The starting design was a nanobody (VHH) of 114 residues, set against the β-strands of a bacterial bleomycin resistance protein. Binding was never measured; all structures and outcomes described here were computed predictions.

Target sequence: MTETFTAVPILRIFDEATALAFYRDFLGFVIDWRHQTGDQGPVYLQISRNGMRLHLTGHHGDCTPGSTVFVAATGLAAYHADLTAKDYPFNRPGLEPAPWGGMVMEVTDPFANRLRFWEEETQK

Starting nanobody sequence: DVQLQESGGGLVQAGGSLRLSCAASGSISSFFLLGWWRQAPGKEREFVARINNEGDIELADSVKGRFTISIDSAENTLALQMNRLKPEDTAVYYCFASNFAQYWGQGTQVTVSS

Co-folded model of the target and the binder:
């Protein structure tokens, strides 16, 4: 049997409420599950949207803050329009042609993590 | 190893009811997320219902008011009660469980005739 590997990016967060305002309320991710050591320990969450899974960690040792995740996407123009219509008080993402083809939308979360969405140019 | 086994599928007339169950080889309460997905022939697998370890329940819009997801701790099973079934509900229904890893059952066929 061929080995099967599935990668899930882990992103460092410093405040759960702030993270959920960005990932759930702005970007439209859903919370799959939440794990917390004790009542007051760091949280660890899985979030997802349309087949993409991310982990958000409050644990200082899990990863370096400020990571970038590249996201291959379809329907990016519609998603960008949905985000632009929301009343999110911080960064407004642009949708730009990429020099290598296709369209790019990059969003930066409140902790300096970035999601770089890219949609391949649609051709016949 | 975690094993998930669905039961309760079958043929039912439109308007009828079915109850699906999913048994786990370990304690079902140890998972962070439990749910049901379904796949009709020629279509992408789609979400039906889920319950997480915070007690949050989500249902797909197409099944709200007709389907209920629950955990039976005494039987160590996840259940999906499906009422007022429609032909559009015809699909293979998959049990799903997750902690840090994800596990799928083999699926059970539900067929709703008009």
């Amino acid at each position: 049997m061929t080995e099967t590997f599935t990668a899930v990016p882990i992103l460092r967060i410093f405040d759960e409420a702030t993270a959920l305002a960005f990932y759930r309320d702005f970007l439209g991710f859903v919370i799959d599950w939440r794990h917390q050591t004790g009542d007051q320990g760091p949280v660890y969450l899985q979030i997802s949207r349309n087949g993409m899974r991310l982990h958000l960690t409050g644990h200082h040792g899990d990863c370096t803050p400020g990571s970038t995740v590249f996201v291959a996407a379809t329907g990016l123009a519609a998603y960008h329009a949905d985000l632009t219509a929301k009343d999110y008080p911080f960064n407004r993402p642009g949708l730009e042609p990429a020099p290598w083809g296709g369209m790019v939308m990059e969003v930066t979360d409140p902790f300096a993590n970035r999601l770089r969405f890219w949609e391949e140019e649609t051709q016949k | 190893d975690v094993q998930l086994q669905e039961s309760g599928g079958g043929l039912v007339q439109a308007g009828g009811s079915l109850r699906l169950s999913c048994a786990a080889s370990g304690s079902i309460s140890s998972f962070f997320l439990l749910g049901w997905w379904r796949q009709a022939p020629g279509k992408e697998r789609e979400f039906v219902a889920r319950i997480n370890n915070e007690g949050d329940i989500e249902l797909a819009d197409s099944v709200k008011g007709r389907f209920t997801i629950s955990i039976d701790s005494a039987e160590n099973t996840l259940a999906l009660q499906m009422n007022r079934l429609k032909p559009e509900d015809t699909a293979v229904y998959y049990c799903f469980a997750s902690n840090f890893a994800q596990y799928w059952g083999q699926g059970t066929q539900v067929t709703v005739s008009s």

Residues are numbered sequentially along each chain, not by an antibody scheme. All three complementarity-determining regions (CDRs) of the binder met the target. In CDR1, Phe32 lay against target Trp33 and His35, and Leu33 against target Asp32 and Trp33. In CDR2, Arg50 formed a salt bridge with target Asp32 and a hydrogen bond to the backbone of target Ile31. Nearby, binder Asn53 hydrogen-bonded to the backbone of target Arg34, and binder Glu54 rested against that same arginine. In CDR3, Phe100 contacted target Trp33 and Tyr44, while Gln102 lay along target Arg53 and hydrogen-bonded to it. Each mutant was compared with the baseline, meaning the best design up to that point.

The first mutant was Arg50→Leu, and the prediction was reduced binding. Leucine has neither a charge to pair with target Asp32 nor a side-chain donor for the backbone of target Ile31. The mutant could not be placed on the target with confidence, so the loss of these interactions is an inferred explanation.

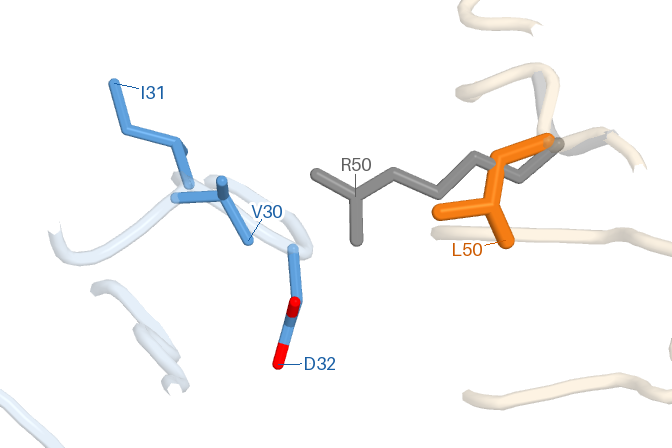
Arg50→Leu is overlaid on the baseline pose near target Val30, Ile31 and Asp32, with the old side chain in gray, the new one in orange and target residues in blue. In every panel, a dashed line is a polar contact in that particular model; the description keeps to bonds found in a majority of the models.

For the double mutant Arg50→Ser/Glu54→Tyr, the computed verdict was that binding was destabilized. No reliable pose emerged. Serine is too short to reproduce the reach of arginine, and tyrosine put a bulky ring where glutamate had met target Arg34. Either mutation, or both, could have been responsible.

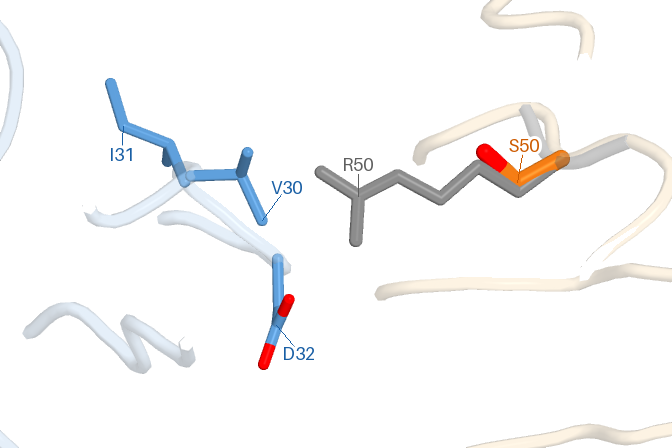
Arg50→Ser is superimposed on the baseline pose beside target Val30, Ile31 and Asp32.

Following Arg50→Lys/Asn52→Gln, the binder was predicted to hold the target more weakly, and its placement was uncertain. Lysine kept the positive charge but lacked the flat guanidinium group that lets arginine donate hydrogen bonds in several directions. Glutamine lengthened a CDR2 side chain that had only grazed target Ile31 and Asp32. The effects could not be separated, and the starting design remained the baseline.

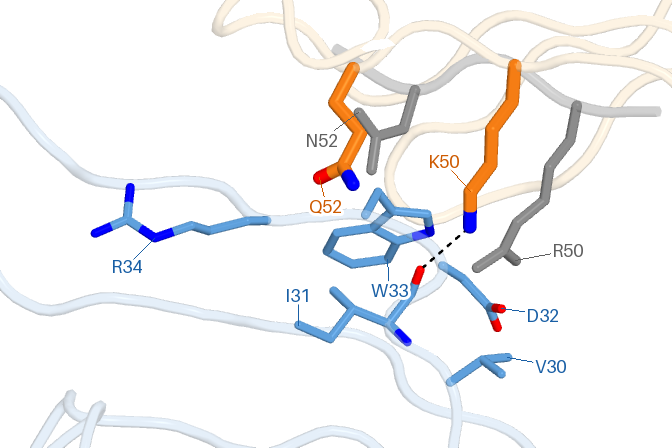
Arg50→Lys/Asn52→Gln is shown with target Val30, Ile31, Asp32, Trp33 and Arg34.

Next came Glu54→Gln/Ser98→Asp, for which the prediction was enhanced binding. Gln54 rested against target Arg34 as glutamate had. In CDR3, Ser98 had scarcely reached target Trp33, whereas Asp98 lay against it and hydrogen-bonded to both it and target Gln46. A carboxylate is a good acceptor for indole and amide NH groups, which may have outweighed the loss of the hydrogen bond from binder Gln102 to target Arg53. Neither mutation was tested alone, however, and both were carried into the new baseline.

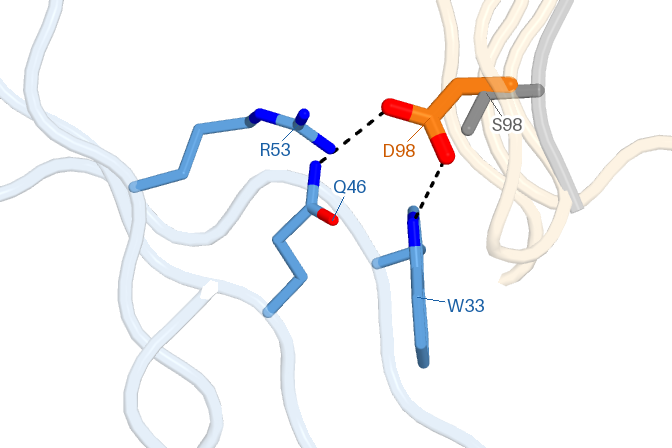
Ser98→Asp is shown with target Trp33, Gln46 and Arg53.

The mutation Arg50→Gly was computed to be strongly destabilizing for binding, and it gave no dependable pose. Glycine removed the entire side chain that had engaged target Ile31 and Asp32, and it may also have loosened the backbone at the base of CDR2.

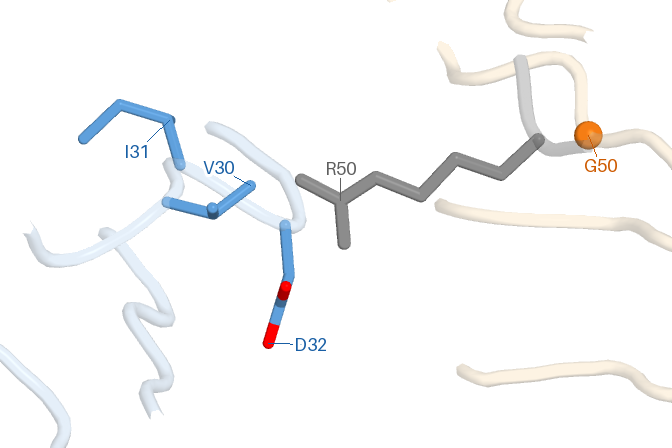
Arg50→Gly is shown with target Val30, Ile31 and Asp32.

After Asn52→Ser, the nanobody was expected to bind far more weakly. The asparagine had made only glancing contact with target Ile31 and Asp32, and the mutant could not be positioned reliably, so the contacts did not explain so large an effect. One possibility is that the asparagine helped shape CDR2 in a way the shorter serine could not.

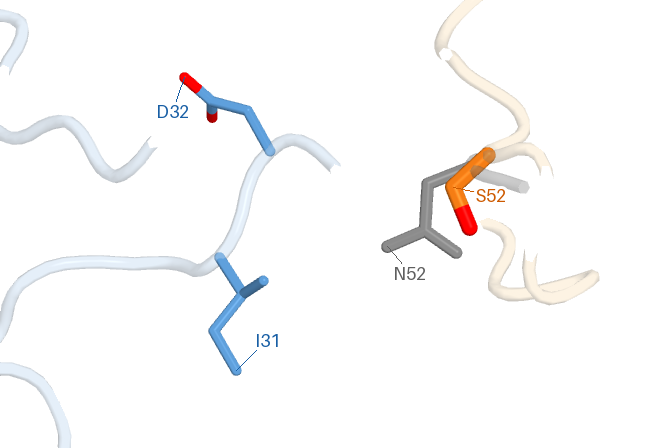
Asn52→Ser is shown beside target Ile31 and Asp32.

The prediction for Phe100→Val, in CDR3, was reduced binding. Phenylalanine had spanned target Trp33 and Tyr44, but valine reached only Trp33. Binder Gln102 regained its hydrogen bond to target Arg53, apparently without making up the difference. A small, branched side chain probably covered too little of this aromatic surface.

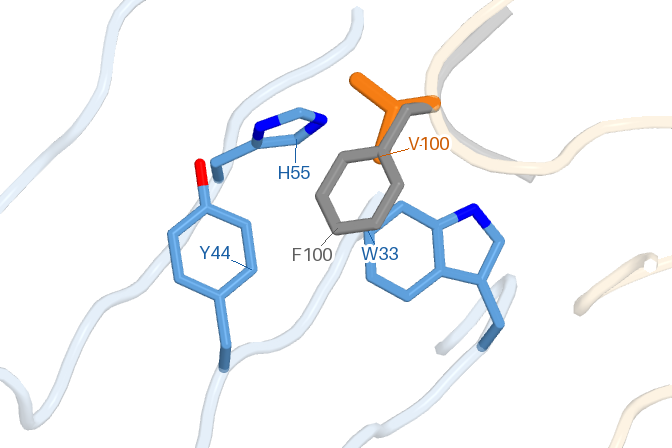
Phe100→Val is shown with target Trp33, Tyr44 and His55.

With Leu33→Met, in CDR1, the modelled verdict was destabilized binding. In the baseline, leucine sat against target Asp32, whereas methionine only brushed target Asp32 and Trp33. Both side chains are hydrophobic, so the difference may have been one of shape, with branched leucine filling the space better than the slender, flexible methionine.

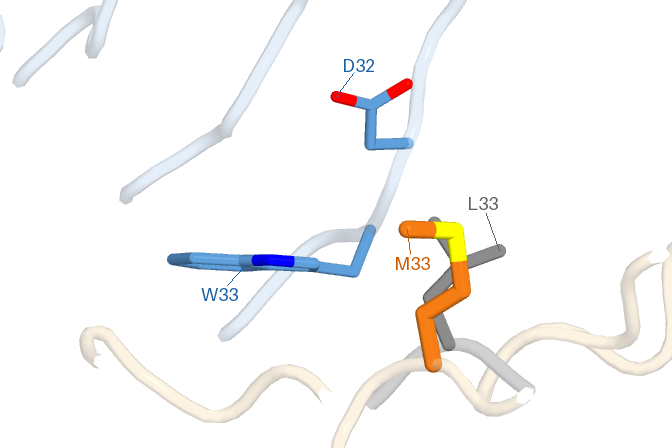
Leu33→Met is shown beside target Asp32 and Trp33.

Following Phe100→Trp, the binder was predicted to bind the target more strongly. Tryptophan had the same partners as phenylalanine, target Trp33 and Tyr44, but its larger ring system probably covered them more fully. This reading fitted the order of the residues tried here, from valine through phenylalanine to tryptophan. Trp100 joined Gln54 and Asp98 in the baseline.

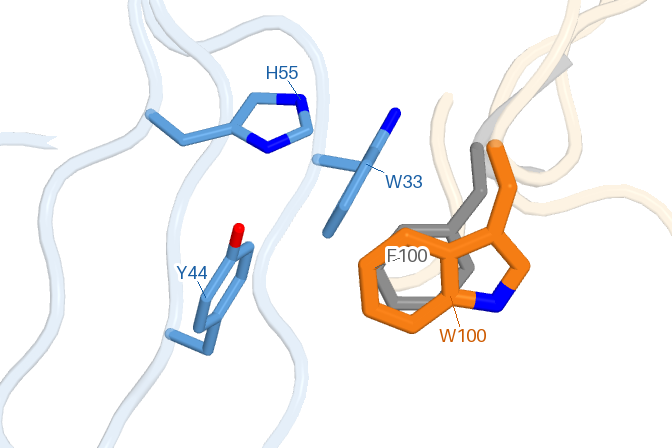
Phe100→Trp is shown with target Trp33, Tyr44 and His55.

The next mutant was Leu33→Lys/Glu58→Asp, and the prediction was greatly reduced binding, with no trustworthy pose. Lysine might in principle have paired with target Asp32, against which leucine had rested, but stripping water from a charged group is costly unless the geometry is good. The CDR2 mutation shortened a side chain that had only skimmed target Val30. The loss could not be assigned to either mutation alone.

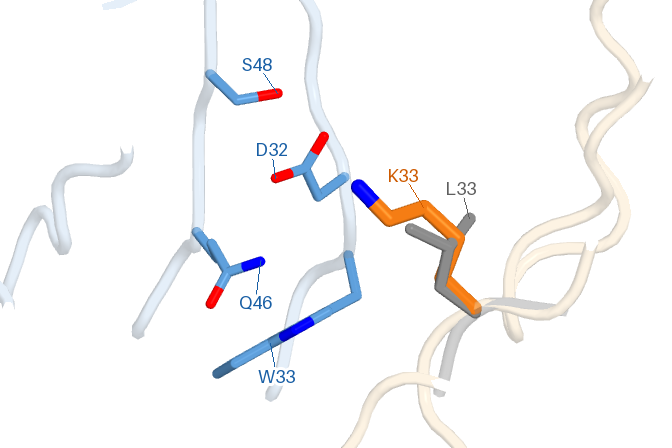
Leu33→Lys is overlaid on the baseline pose near target Asp32, Trp33, Gln46 and Ser48.

For Asp98→Gln, the computed verdict was a large destabilization of binding. Aspartate had hydrogen-bonded to target Trp33 and Gln46, and the mutant could not be placed with any certainty. Glutamine can also accept hydrogen bonds, but it is longer and neutral, which suggested that the site depended on the reach or charge of aspartate as well as its polarity.

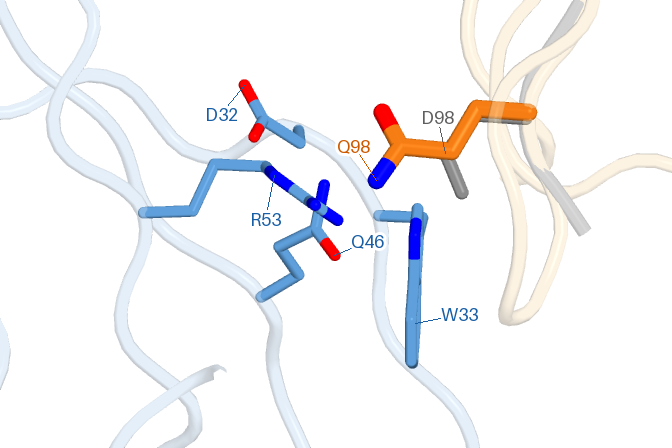
Asp98→Gln is superimposed on the baseline pose with target Asp32, Trp33, Gln46 and Arg53.

After Arg50→Tyr, the nanobody was expected to bind much more weakly, and its position on the target was unresolved. Tyrosine is large and can donate a hydrogen bond, but it cannot replace the salt bridge to target Asp32. Bulk alone appeared to be no substitute for arginine.

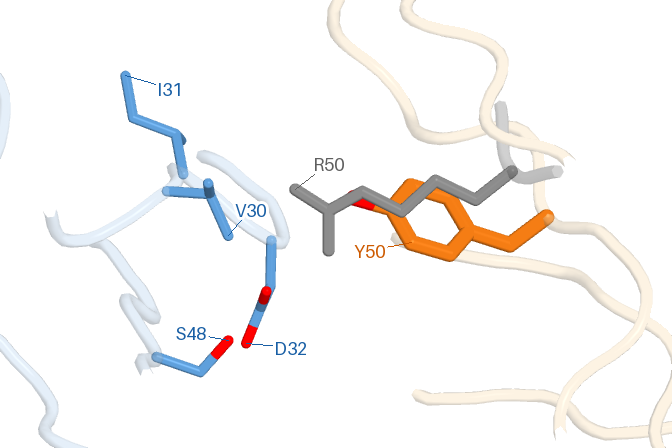
Arg50→Tyr is shown with target Val30, Ile31, Asp32 and Ser48.

The prediction for Asn53→Gly was sharply reduced binding, again without a reliable pose. The asparagine had hydrogen-bonded to the backbone of target Arg34. Glycine may have given up that anchor while also making CDR2 more flexible, and the baseline kept its asparagine.

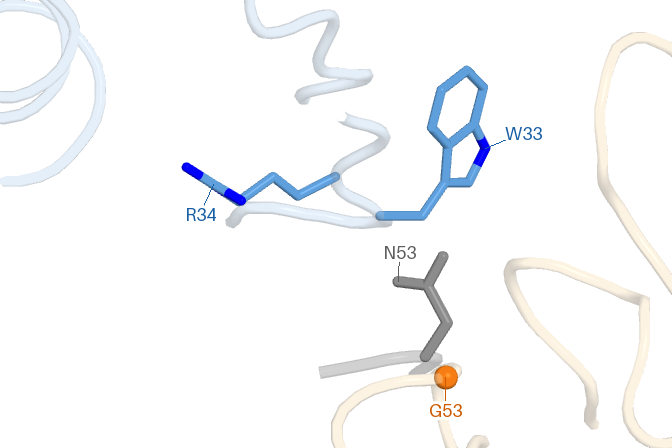
Asn53→Gly is shown beside target Trp33 and Arg34.

The mutation Phe32→Gly, in CDR1, was computed to be stabilizing for binding. The phenylalanine had lain against target Trp33, whereas glycine hardly reached target Asp32 and Trp33. Elsewhere, however, binder Asn52 gained a hydrogen bond to the backbone of target Ile31, and binder Asn53 settled against target Trp33. Removing the ring may have let CDR2 seat more closely. Binder Asp98 also came near the like charge of target Asp32, a potential repulsion that seemed to be tolerated. Gly32 was carried into the baseline.

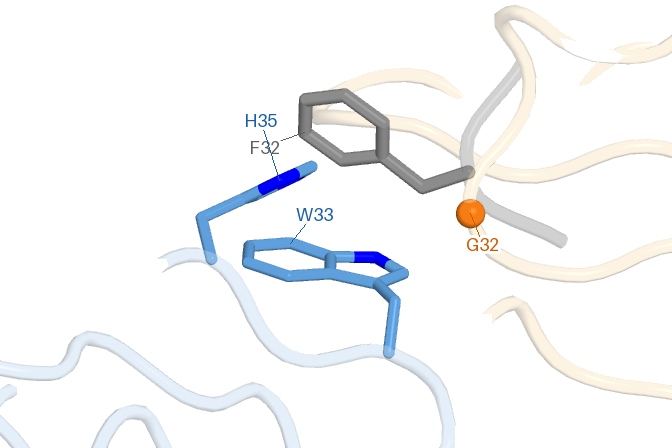
Phe32→Gly is shown with target Trp33 and His35.

Following Asp98→Phe, the binder was predicted to hold the target far more weakly, and no convincing pose was found. The mutation removed the negative charge near target Asp32, but it also replaced the acceptor for target Trp33 and Gln46 with a bulky, nonpolar ring. Those hydrogen bonds and a compact fit probably mattered more than relief from the repulsion.

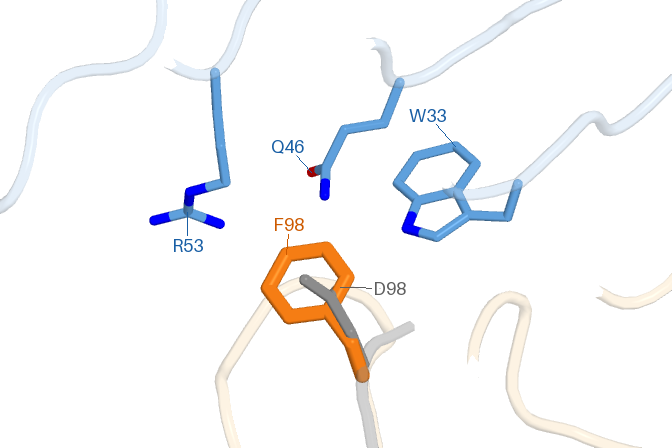
Asp98→Phe is overlaid on the baseline pose near target Trp33, Gln46 and Arg53.

Arg50→Tyr was then examined in the baseline containing Gly32, and the prediction was greatly reduced binding. Here arginine lay against target Val30 in addition to bonding with target Ile31 and Asp32. Tyrosine made only marginal contact with target Val30 and Ile31 and formed neither the hydrogen bond nor the salt bridge, supporting the earlier inference.

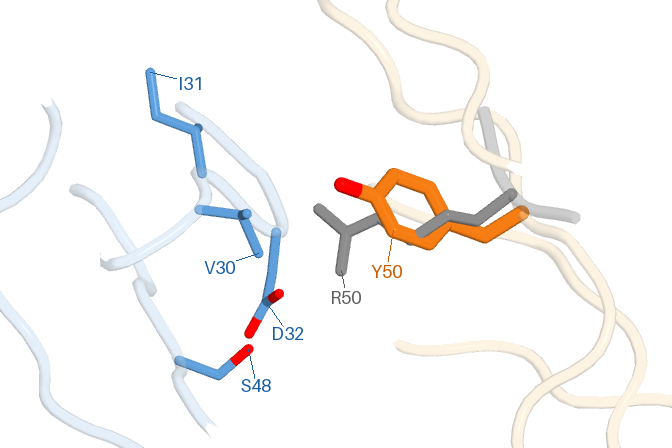
Arg50→Tyr is shown in the Gly32 background with target Val30, Ile31, Asp32 and Ser48.

For Gly32→Arg, the modelled verdict was destabilized binding. Arginine extended to target Trp33 and His35, making more direct contact than glycine had, but the baseline's hydrogen bond between binder Asn99 and target His35 was lost. Since phenylalanine and arginine both fared worse than glycine, a large side chain here probably interfered with contacts made by the other loops.

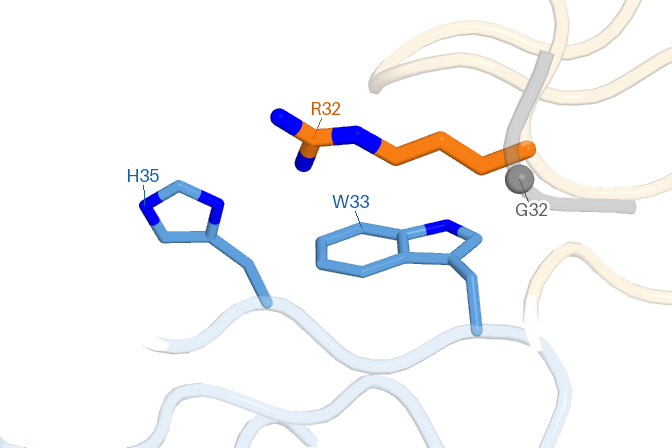
Gly32→Arg is shown with target Trp33 and His35.

The best design overall was Phe32→Gly/Glu54→Gln/Ser98→Asp/Phe100→Trp. It was predicted to bind far better than the starting design, and its interface was modelled with confidence.

Final nanobody sequence: DVQLQESGGGLVQAGGSLRLSCAASGSISSFGLLGWWRQAPGKEREFVARINNQGDIELADSVKGRFTISIDSAENTLALQMNRLKPEDTAVYYCFADNWAQYWGQGTQVTVSS

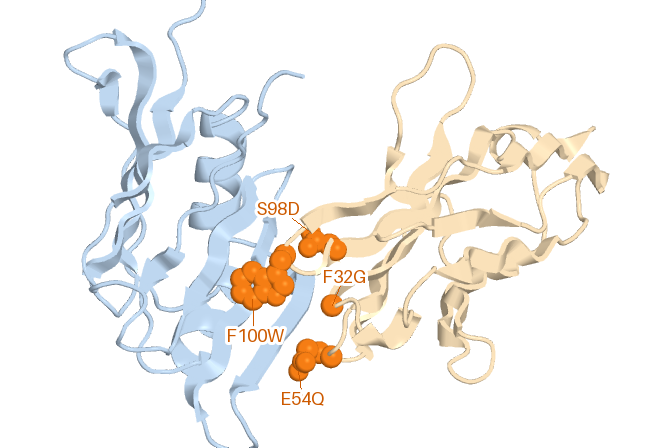
The whole final complex is shown with the target in pale blue, the binder in pale orange and the side chains that differ from the start as orange spheres.

For this target, the predictions favored a binder that combined specific polar contacts along the strands with broad aromatic packing. In CDR2 they favored arginine at position 50, where it lay against target Val30, hydrogen-bonded to the backbone of target Ile31 and paired with target Asp32; every mutant lacking it fared worse. They also favored asparagines at binder positions 52 and 53, bonded to the target backbone at Ile31 and Arg34. Binder Gln54 rested on target Arg34, although its own contribution was never isolated.

In CDR3 the predictions favored a short carboxylate at position 98, accepting hydrogen bonds from target Trp33 and Gln46, and a large aromatic residue at position 100, where tryptophan finally covered target Trp33, Tyr44 and His55. Binder Asn99 and Gln102 added contacts with target His35 and Arg53, respectively, but were not varied. In CDR1 the preference was for leucine at position 33, against target Asp32, and glycine at position 32. The predictions argued against replacing binder Arg50, trimming the CDR2 asparagines, putting a longer neutral residue at position 98, shrinking position 100 or adding bulk at position 32, even when that bulk made contacts of its own.